# Shaping a minibinder against a DUF2283 protein

The target is a DUF2283 domain-containing protein from unclassified Planctomycetota, or possibly one domain of it. The site is a surface of strands and adjoining loops, where hydrophobic side chains lie among charged ones.

Target sequence: MDKTLKEIYELVSHFIKLPETKMWIDYDKEADVLYINFKRPQKATDSEMLDNGVLLRYKNDELVGITILEASKR

Starting binder, 93 residues: GKAVDKVIEIFEEAFEKGDKKARKALDALYWLVKAPVSPEKKKELKELLKEFGIDDDLLEKLLEEIKNDEEAREGFFKFFDKKHDEFVEILRQ

Co-folded model of the target and the binder:
């Protein structure tokens, strides 16, 4: 429990730099994929895959989510 | 195209059976299709797909169809986007 709080504290400075004030984060441990949603539901209409396994999800030209493949290897 | 249809069928059957490897495999395939990956990463992703049940011959036919056939390419991307939205929603339930 104390370890979880410490990890959250380390994230705070990074979260407040993001351009969005609402986000939902889901981690799929079996697939090792981290989903970060800026809209709920996401309903993406296009995706851009970066060469490092980061998937940018768009609805029209708006970024609605980020999916991080191989999340544990980051 | 024929390879795209075959691959989609393989994934649809895997998802219906609850095959836990299907999500990772679909993401790996999409990575190979959309991104310039290093030769080492490409080999790694191909091995993951082979373990799932997509051998190199089928994969190469798929990549060729996506490169050369706009309708096949769009069909594959629409399939991926639909399934990816479903992955996102499944984790919430």
């Amino acid at each position: 429990m104390d370890k979880t709080l410490k990890e959250i504290y380390e994230l705070v400075s990074h979260f407040i730099k993001l351009p969005e004030t609402k986000m939902w984060i889901d981690y799929d441990k079996e697939a090792d994929v981290l989903y970060i949603n800026f809209k709920r539901p996401q309903k993406a209409t296009d995706s851009e895959m970066l060469d490092n396994g980061v998937l940018l999800r768009y609805k029209n030209d708006e970024l609605v989510g980020i999916t991080i493949l191989e999340a544990s290897k980051r | 195209g024929k390879a795209v249809d075959k691959v989609i069928e393989i994934f649809e059957e895997a998802f219906e059976k609850g095959d836990k490897k299907a999500r990772k495999a679909l993401d790996a395939l999409y990575w190979l299709v959309k991104a310039p990956v290093s030769p080492e990463k490409k080999k790694e992703l191909k091995e993951l797909l082979k373990e799932f049940g997509i051998d190199d011959d089928l994969l190469e036919k798929l990549l060729e169809e996506i490169k050369n056939d706009e309708e096949a390419r769009e069909g594959f991307f629409k399939f991926f986007d639909k399934k990816h939205d479903e992955f996102v929603e499944i984790l919430r339930q």

Every structure and binding effect here is a computed prediction, not an experimental finding. All mutations are in the binder, and each variant is built on and compared with the incumbent, the best design so far.

## 1. Lys20Leu

Q: Lys20, in a binder loop, rests against the target's Glu30. Is binding predicted to be better or worse after Lys20Leu?

A: Worse, apparently, and no reliable bound structure emerges. Leucine may be a poor neighbour for an acidic loop. The starting design remains the incumbent.

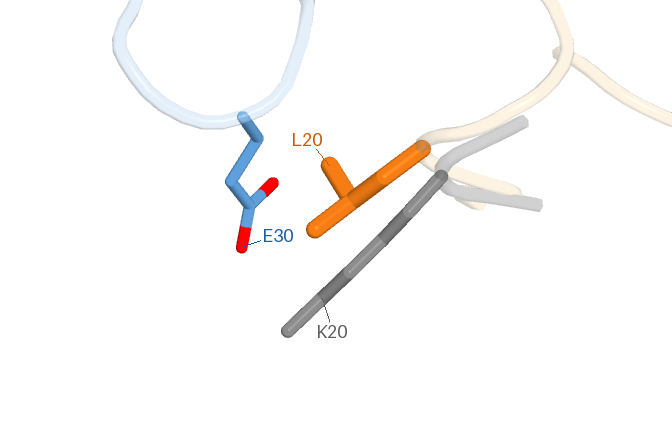
Lys20Leu by target Glu30, overlaid on the earlier pose, with the old side chain gray, the new one orange and target residues blue. The close-ups each come from a single predicted structure, whose polar contacts are dashed; some don't hold up in repeat predictions, and the text doesn't count them.

## 2. Lys34Ile/Ala35Ser/Leu91Gln

Q: Lys34 hydrogen-bonds to the backbone of target Ser47 and, like Ala35, touches target Met49. Leu91 lies against target Asp26 and Tyr35. Good or bad for predicted binding: Lys34Ile/Ala35Ser/Leu91Gln?

A: Bad, and the binder's placement becomes uncertain. Isoleucine cannot make lysine's side-chain hydrogen bond, but any of the three mutations could be responsible. None is kept.

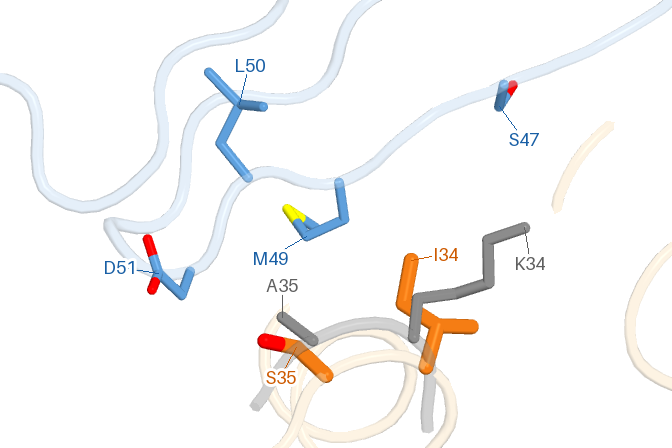
Lys34Ile and Ala35Ser near target Ser47, Met49 and Asp51.

## 3. Phe80His/Asp81Pro

Q: In binder helix 5, Phe80 packs against target Leu55, and Asp81 forms a salt bridge with target Arg57. What's the likely effect of Phe80His/Asp81Pro?

A: Likely a loss in predicted binding, with no dependable pose. Histidine is more polar than phenylalanine, while proline removes the charge and may distort the helix. The incumbent stays.

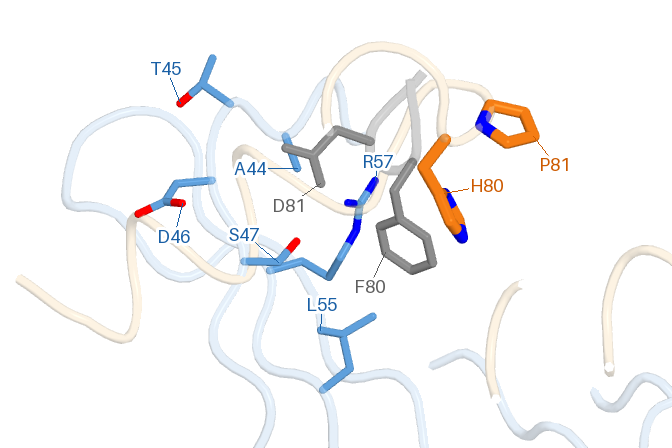
Phe80His/Asp81Pro overlaid on the earlier pose, near target Ser47, Leu55 and Arg57.

## 4. Lys24Arg/Glu89Pro

Q: Lys24 in helix 2 touches target Ala31, while Glu89 in helix 5 only grazes target Pro41 and Gln42. What does Lys24Arg/Glu89Pro do to predicted affinity?

A: Lowers it, leaving the docking unresolved. Arginine preserves the charge, so a helix-disrupting proline is the more natural suspect, though neither is tested alone. Both are dropped.

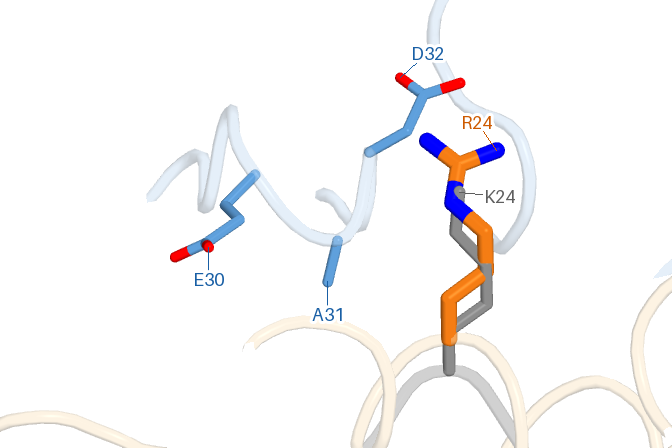
Lys24Arg beside target Glu30, Ala31 and Asp32.

## 5. Phe80Asp

Q: Phe80 lays its ring against target Leu55. Would the binder be expected to bind better or worse after Phe80Asp?

A: Worse, and the complex cannot be modelled with confidence. A short, charged side chain probably cannot cover leucine as an aromatic ring does. Phe80 stays.

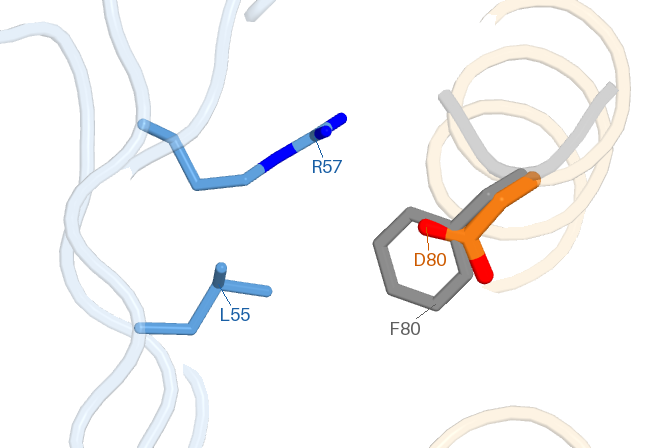
Phe80Asp overlaid on the earlier pose, with target Leu55 and Arg57.

## 6. Arg23Leu

Q: Arg23 in helix 2 forms a salt bridge with target Asp28 and touches target Ala31. Good or bad for modelled binding: Arg23Leu?

A: Bad, with no trustworthy bound arrangement. Leucine cannot pair with aspartate, which suggests that this acidic edge favors a positive partner. Arg23 is retained.

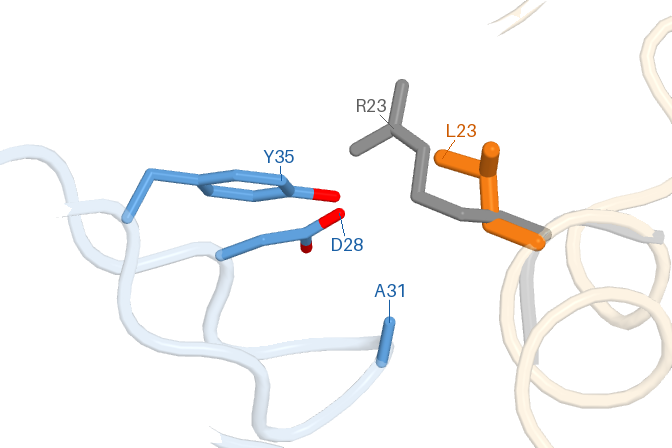
Arg23Leu overlaid on the earlier pose, near target Asp28, Ala31 and Tyr35.

## 7. Pro36Lys/Arg92Gln

Q: Pro36, in a binder loop, just brushes target Asp51. Arg92 in helix 5 pairs with target Asp26 but also presses against the like-charged target Arg40. What's the likely effect of Pro36Lys/Arg92Gln?

A: A predicted gain in binding. Lys36 hydrogen-bonds through its backbone to target Asp51, and binder Trp31 gains a bond to that residue's backbone, although binder Ala35 leaves target Met49. Gln92 hydrogen-bonds to target Asp26 and still touches Arg40.

Replacing proline frees a backbone NH, and neutral glutamine removes a repulsion, so either could help. This variant becomes the incumbent.

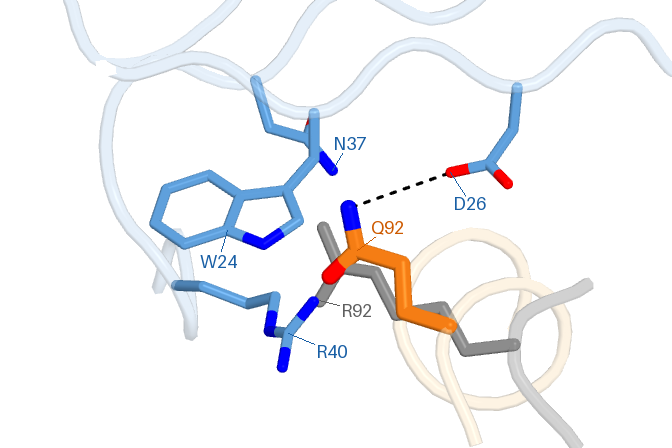
Arg92Gln among target Trp24, Asp26, Asn37 and Arg40.

## 8. Trp31Lys/Gln92Asn

Q: Trp31 in helix 2 spreads over target Met49, Asn52, Gly53, Leu69 and Glu70 and bonds to the Asp51 backbone. Gln92 meets target Asp26 and Arg40. What does Trp31Lys/Gln92Asn do to computed affinity?

A: Lowers it sharply, and no convincing pose is found. Lysine probably cannot replace tryptophan's broad surface, though the shorter asparagine may contribute. The incumbent stands.

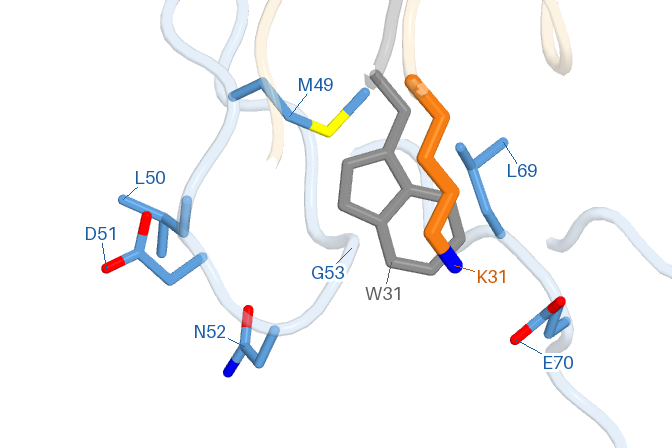
Trp31Lys near target Met49, Asp51, Gly53, Leu69 and Glu70.

## 9. Leu91Asp

Q: Leu91, near the end of helix 5, contacts target Asp26 and Tyr35. Is binding predicted to be better or worse after Leu91Asp?

A: Neither, it should be similar. Asp91 loses target Tyr35 and sits close to the like-charged Asp26. Elsewhere, binder Arg23 adds packing against target Asp28, and binder Tyr30 leaves target Leu55. Such tolerance suggests that position 91 is peripheral. Leu91 stays.

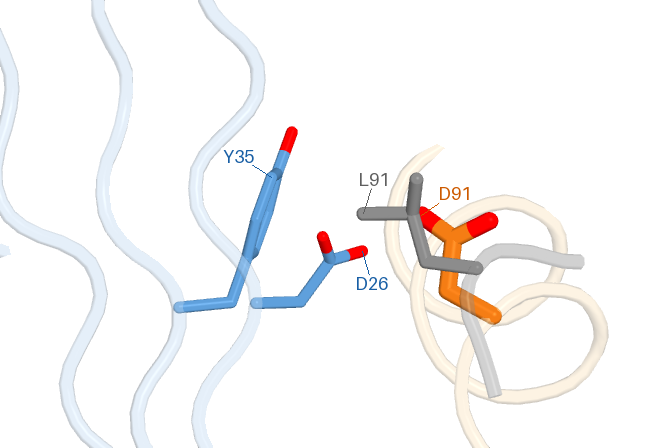
Leu91Asp beside target Asp26 and Tyr35.

## 10. Phe80Tyr

Q: Phe80 still sits against target Leu55. Good or bad for predicted binding: Phe80Tyr?

A: Good, by a wide margin. Tyr80 keeps a large aromatic ring against the same leucine, unlike the aspartate and histidine tried earlier. Its hydroxyl finds no new partner, so the contacts do not explain the gain. This is the new incumbent.

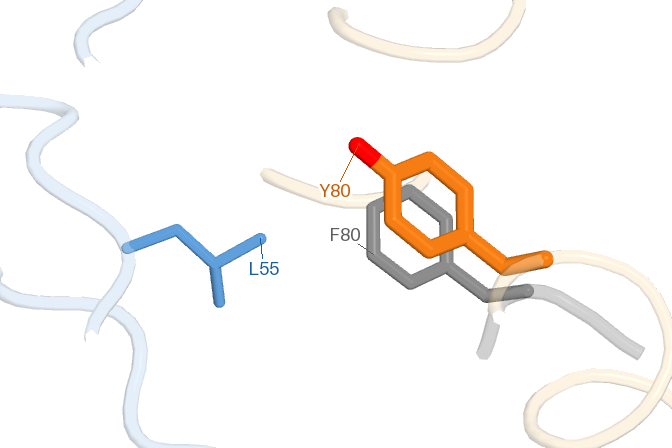
Phe80Tyr next to target Leu55.

## 11. Asp27Phe/Phe77Asp/Tyr80Phe

Q: Asp27 in helix 2 touches target Leu69. In helix 5, Phe77 has no consistent target contact and Tyr80 meets target Leu55. What's the likely effect of Asp27Phe/Phe77Asp/Tyr80Phe?

A: Binding is predicted to improve. Phe27 reaches target Val33, Tyr35, Thr67 and Leu69, Asp77 stays off the interface, and Phe80 keeps the Leu55 contact. Binder Lys24 settles against target Ala31, and binder Asp81 gains a hydrogen bond to target Ser47 as Lys34 loses its own.

Trading a charge for a ring on a largely hydrophobic patch is a plausible cause, but no variant isolates it. All three mutations carry forward, including the return to Phe80.

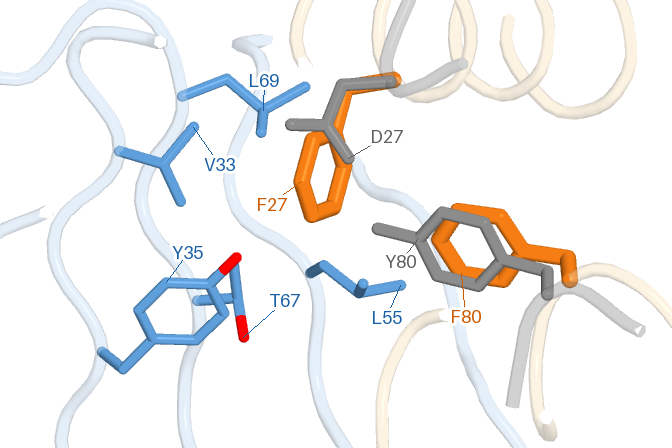
Asp27Phe and Tyr80Phe with target Val33, Tyr35, Leu55, Thr67 and Leu69.

## 12. Lys41His/Asp81Tyr/His84Val

Q: Lys41 in helix 3 pairs with target Glu70, near target Lys73. Asp81 bonds to target Ser47 and Arg57. His84 touches target Tyr35 and hydrogen-bonds to Arg57 and Thr67. What does Lys41His/Asp81Tyr/His84Val do to predicted affinity?

A: Nothing meaningful. His41 hydrogen-bonds to target Glu70, Tyr81 lies along target Thr45, Asp46 and Ser47 with a bond to Asp46, and Val84 touches only target Arg57. New packing may offset the lost salt bridges and hydrogen bonds. The incumbent is unchanged.

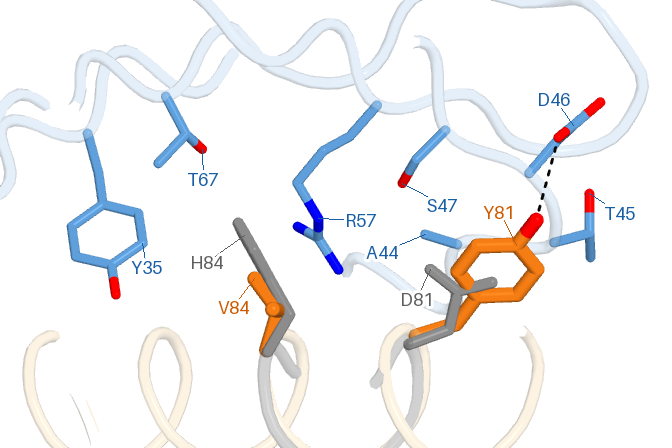
Asp81Tyr and His84Val near target Tyr35, Asp46, Ser47, Arg57 and Thr67.

## 13. Tyr30Phe/Asp81Asn

Q: Tyr30 in helix 2 covers target Met49 and Leu55, and Asp81 engages target Ser47 and Arg57. Would the binder be expected to bind better or worse after Tyr30Phe/Asp81Asn?

A: About the same. Phe30 keeps both contacts and adds target Ser47, while Asn81 hydrogen-bonds to target Ser47 and Arg57. Neither the hydroxyl nor the negative charge seems essential. The variant is not adopted.

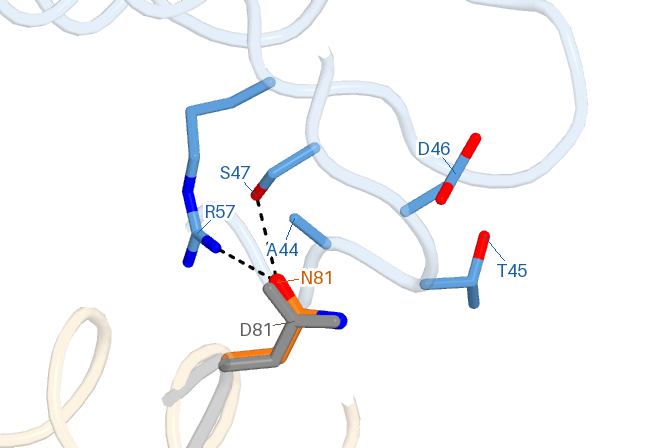
Asp81Asn near target Asp46, Ser47 and Arg57.

## 14. Tyr30Phe/Trp31Met/Gln92Asn

Q: Tyr30 touches target Met49 and Leu55, Trp31 spans the patch from target Met49 to Glu70, and Gln92 hydrogen-bonds to target Asp26 and Arg40. Good or bad for computed binding: Tyr30Phe/Trp31Met/Gln92Asn?

A: Bad. Phe30 holds its contacts, but Met31 reaches only target Leu69, and Asn92 keeps target Arg40 while losing Asp26. Since Phe30 was tolerated before, the smaller side chains at 31 and 92 are the likelier causes. The incumbent stays.

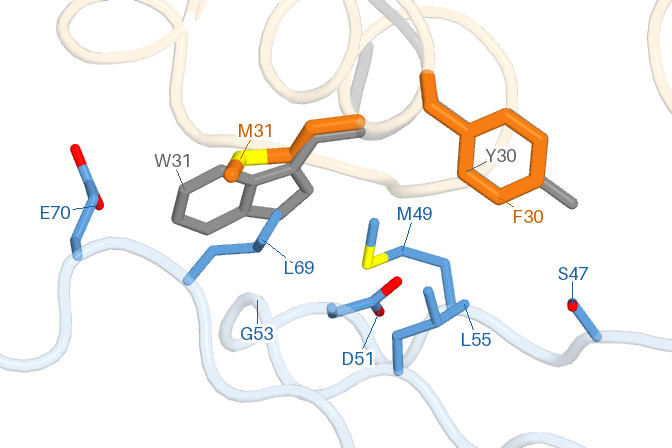
Tyr30Phe and Trp31Met near target Met49, Asp51, Leu55 and Leu69.

## 15. Lys21Arg

Q: Lys21 in helix 2 makes no lasting contact with the target. What's the likely effect of Lys21Arg?

A: Likely no real change in modelled binding. Arg21 also stays clear of the target and carries the same charge, which probably explains the result. Lys21 remains.

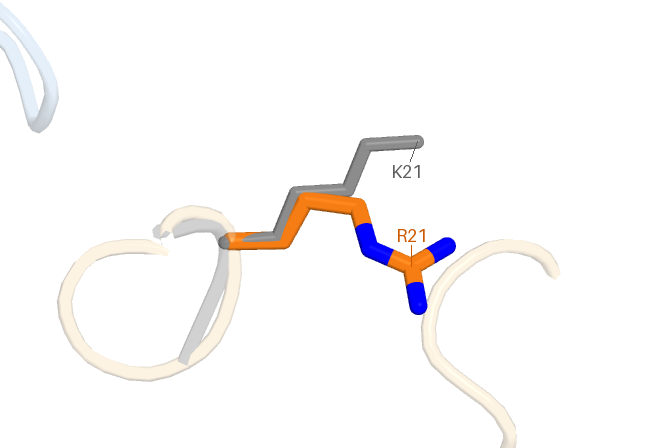
Lys21Arg, with no target residue near enough to draw.

## 16. Tyr30Phe/Trp31Arg/His84Glu

Q: Tyr30 and Trp31 flank target Met49, with Trp31 extending to Asp51, Leu69 and Glu70. His84 meets target Tyr35, Arg57 and Thr67. What does Tyr30Phe/Trp31Arg/His84Glu do to predicted affinity?

A: Lowers it. Phe30 packs much as tyrosine did, and Glu84 keeps histidine's neighbours while forming a salt bridge with target Arg57. Arg31 touches target Met49 and Gly53 and pairs with Glu70, but loses Asp51, Asn52 and Leu69. Binder Arg23 also pairs with target Glu30. The added salt bridges apparently cannot replace tryptophan's fit, though Glu84 may share the blame. The incumbent stands.

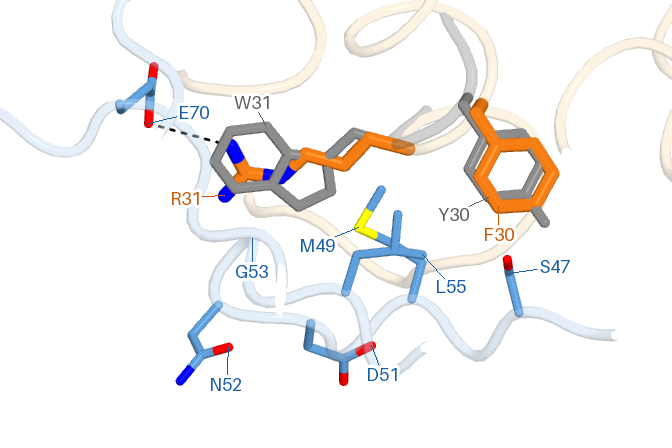
Tyr30Phe and Trp31Arg near target Met49, Asp51, Gly53, Leu55 and Glu70.

## What this target wants

The best design is variant 11, which differs from the start by Asp27Phe/Pro36Lys/Phe77Asp/Arg92Gln. It is predicted to bind far better, with a confidently modelled interface.

Final binder sequence: GKAVDKVIEIFEEAFEKGDKKARKALFALYWLVKAKVSPEKKKELKELLKEFGIDDDLLEKLLEEIKNDEEAREGFDKFFDKKHDEFVEILQQ

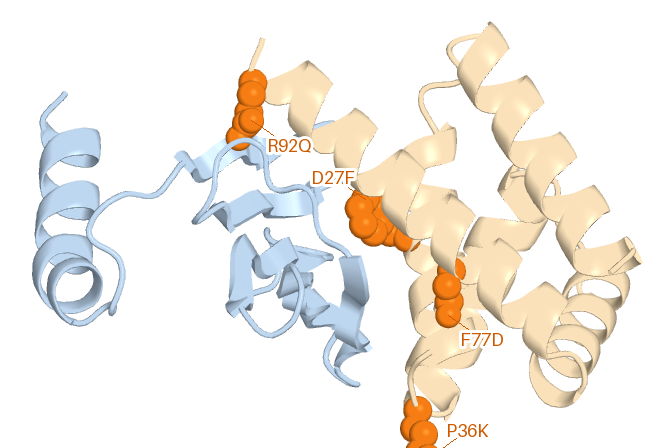
The final complex, with the target pale blue, the binder pale orange and side chains that differ from the start as orange spheres.

The predictions favor an aromatic centre on binder helices 2 and 5. Phe27 covers target Val33, Tyr35, Thr67 and Leu69. Trp31 spans target Met49 and Leu69, and every variant replacing it fares worse, though always with other mutations. Positions 30 and 80 accept phenylalanine or tyrosine near target Leu55, with tyrosine at 80 strongly preferred in the only direct comparison.

Around that centre, the predictions favor polar partners: binder Lys20 and Arg23 by target Glu30 and Asp28, a free backbone NH at 36 for target Asp51, and neutral Gln92 between target Asp26 and Arg40. Binder positions 21 and 91 appear tolerant, as do 41, 81 and 84 when changed together.

They argue against leucine at binder positions 20 or 23, aspartate at 80 and, less directly, replacing Trp31, shortening Gln92 or putting proline in helix 5.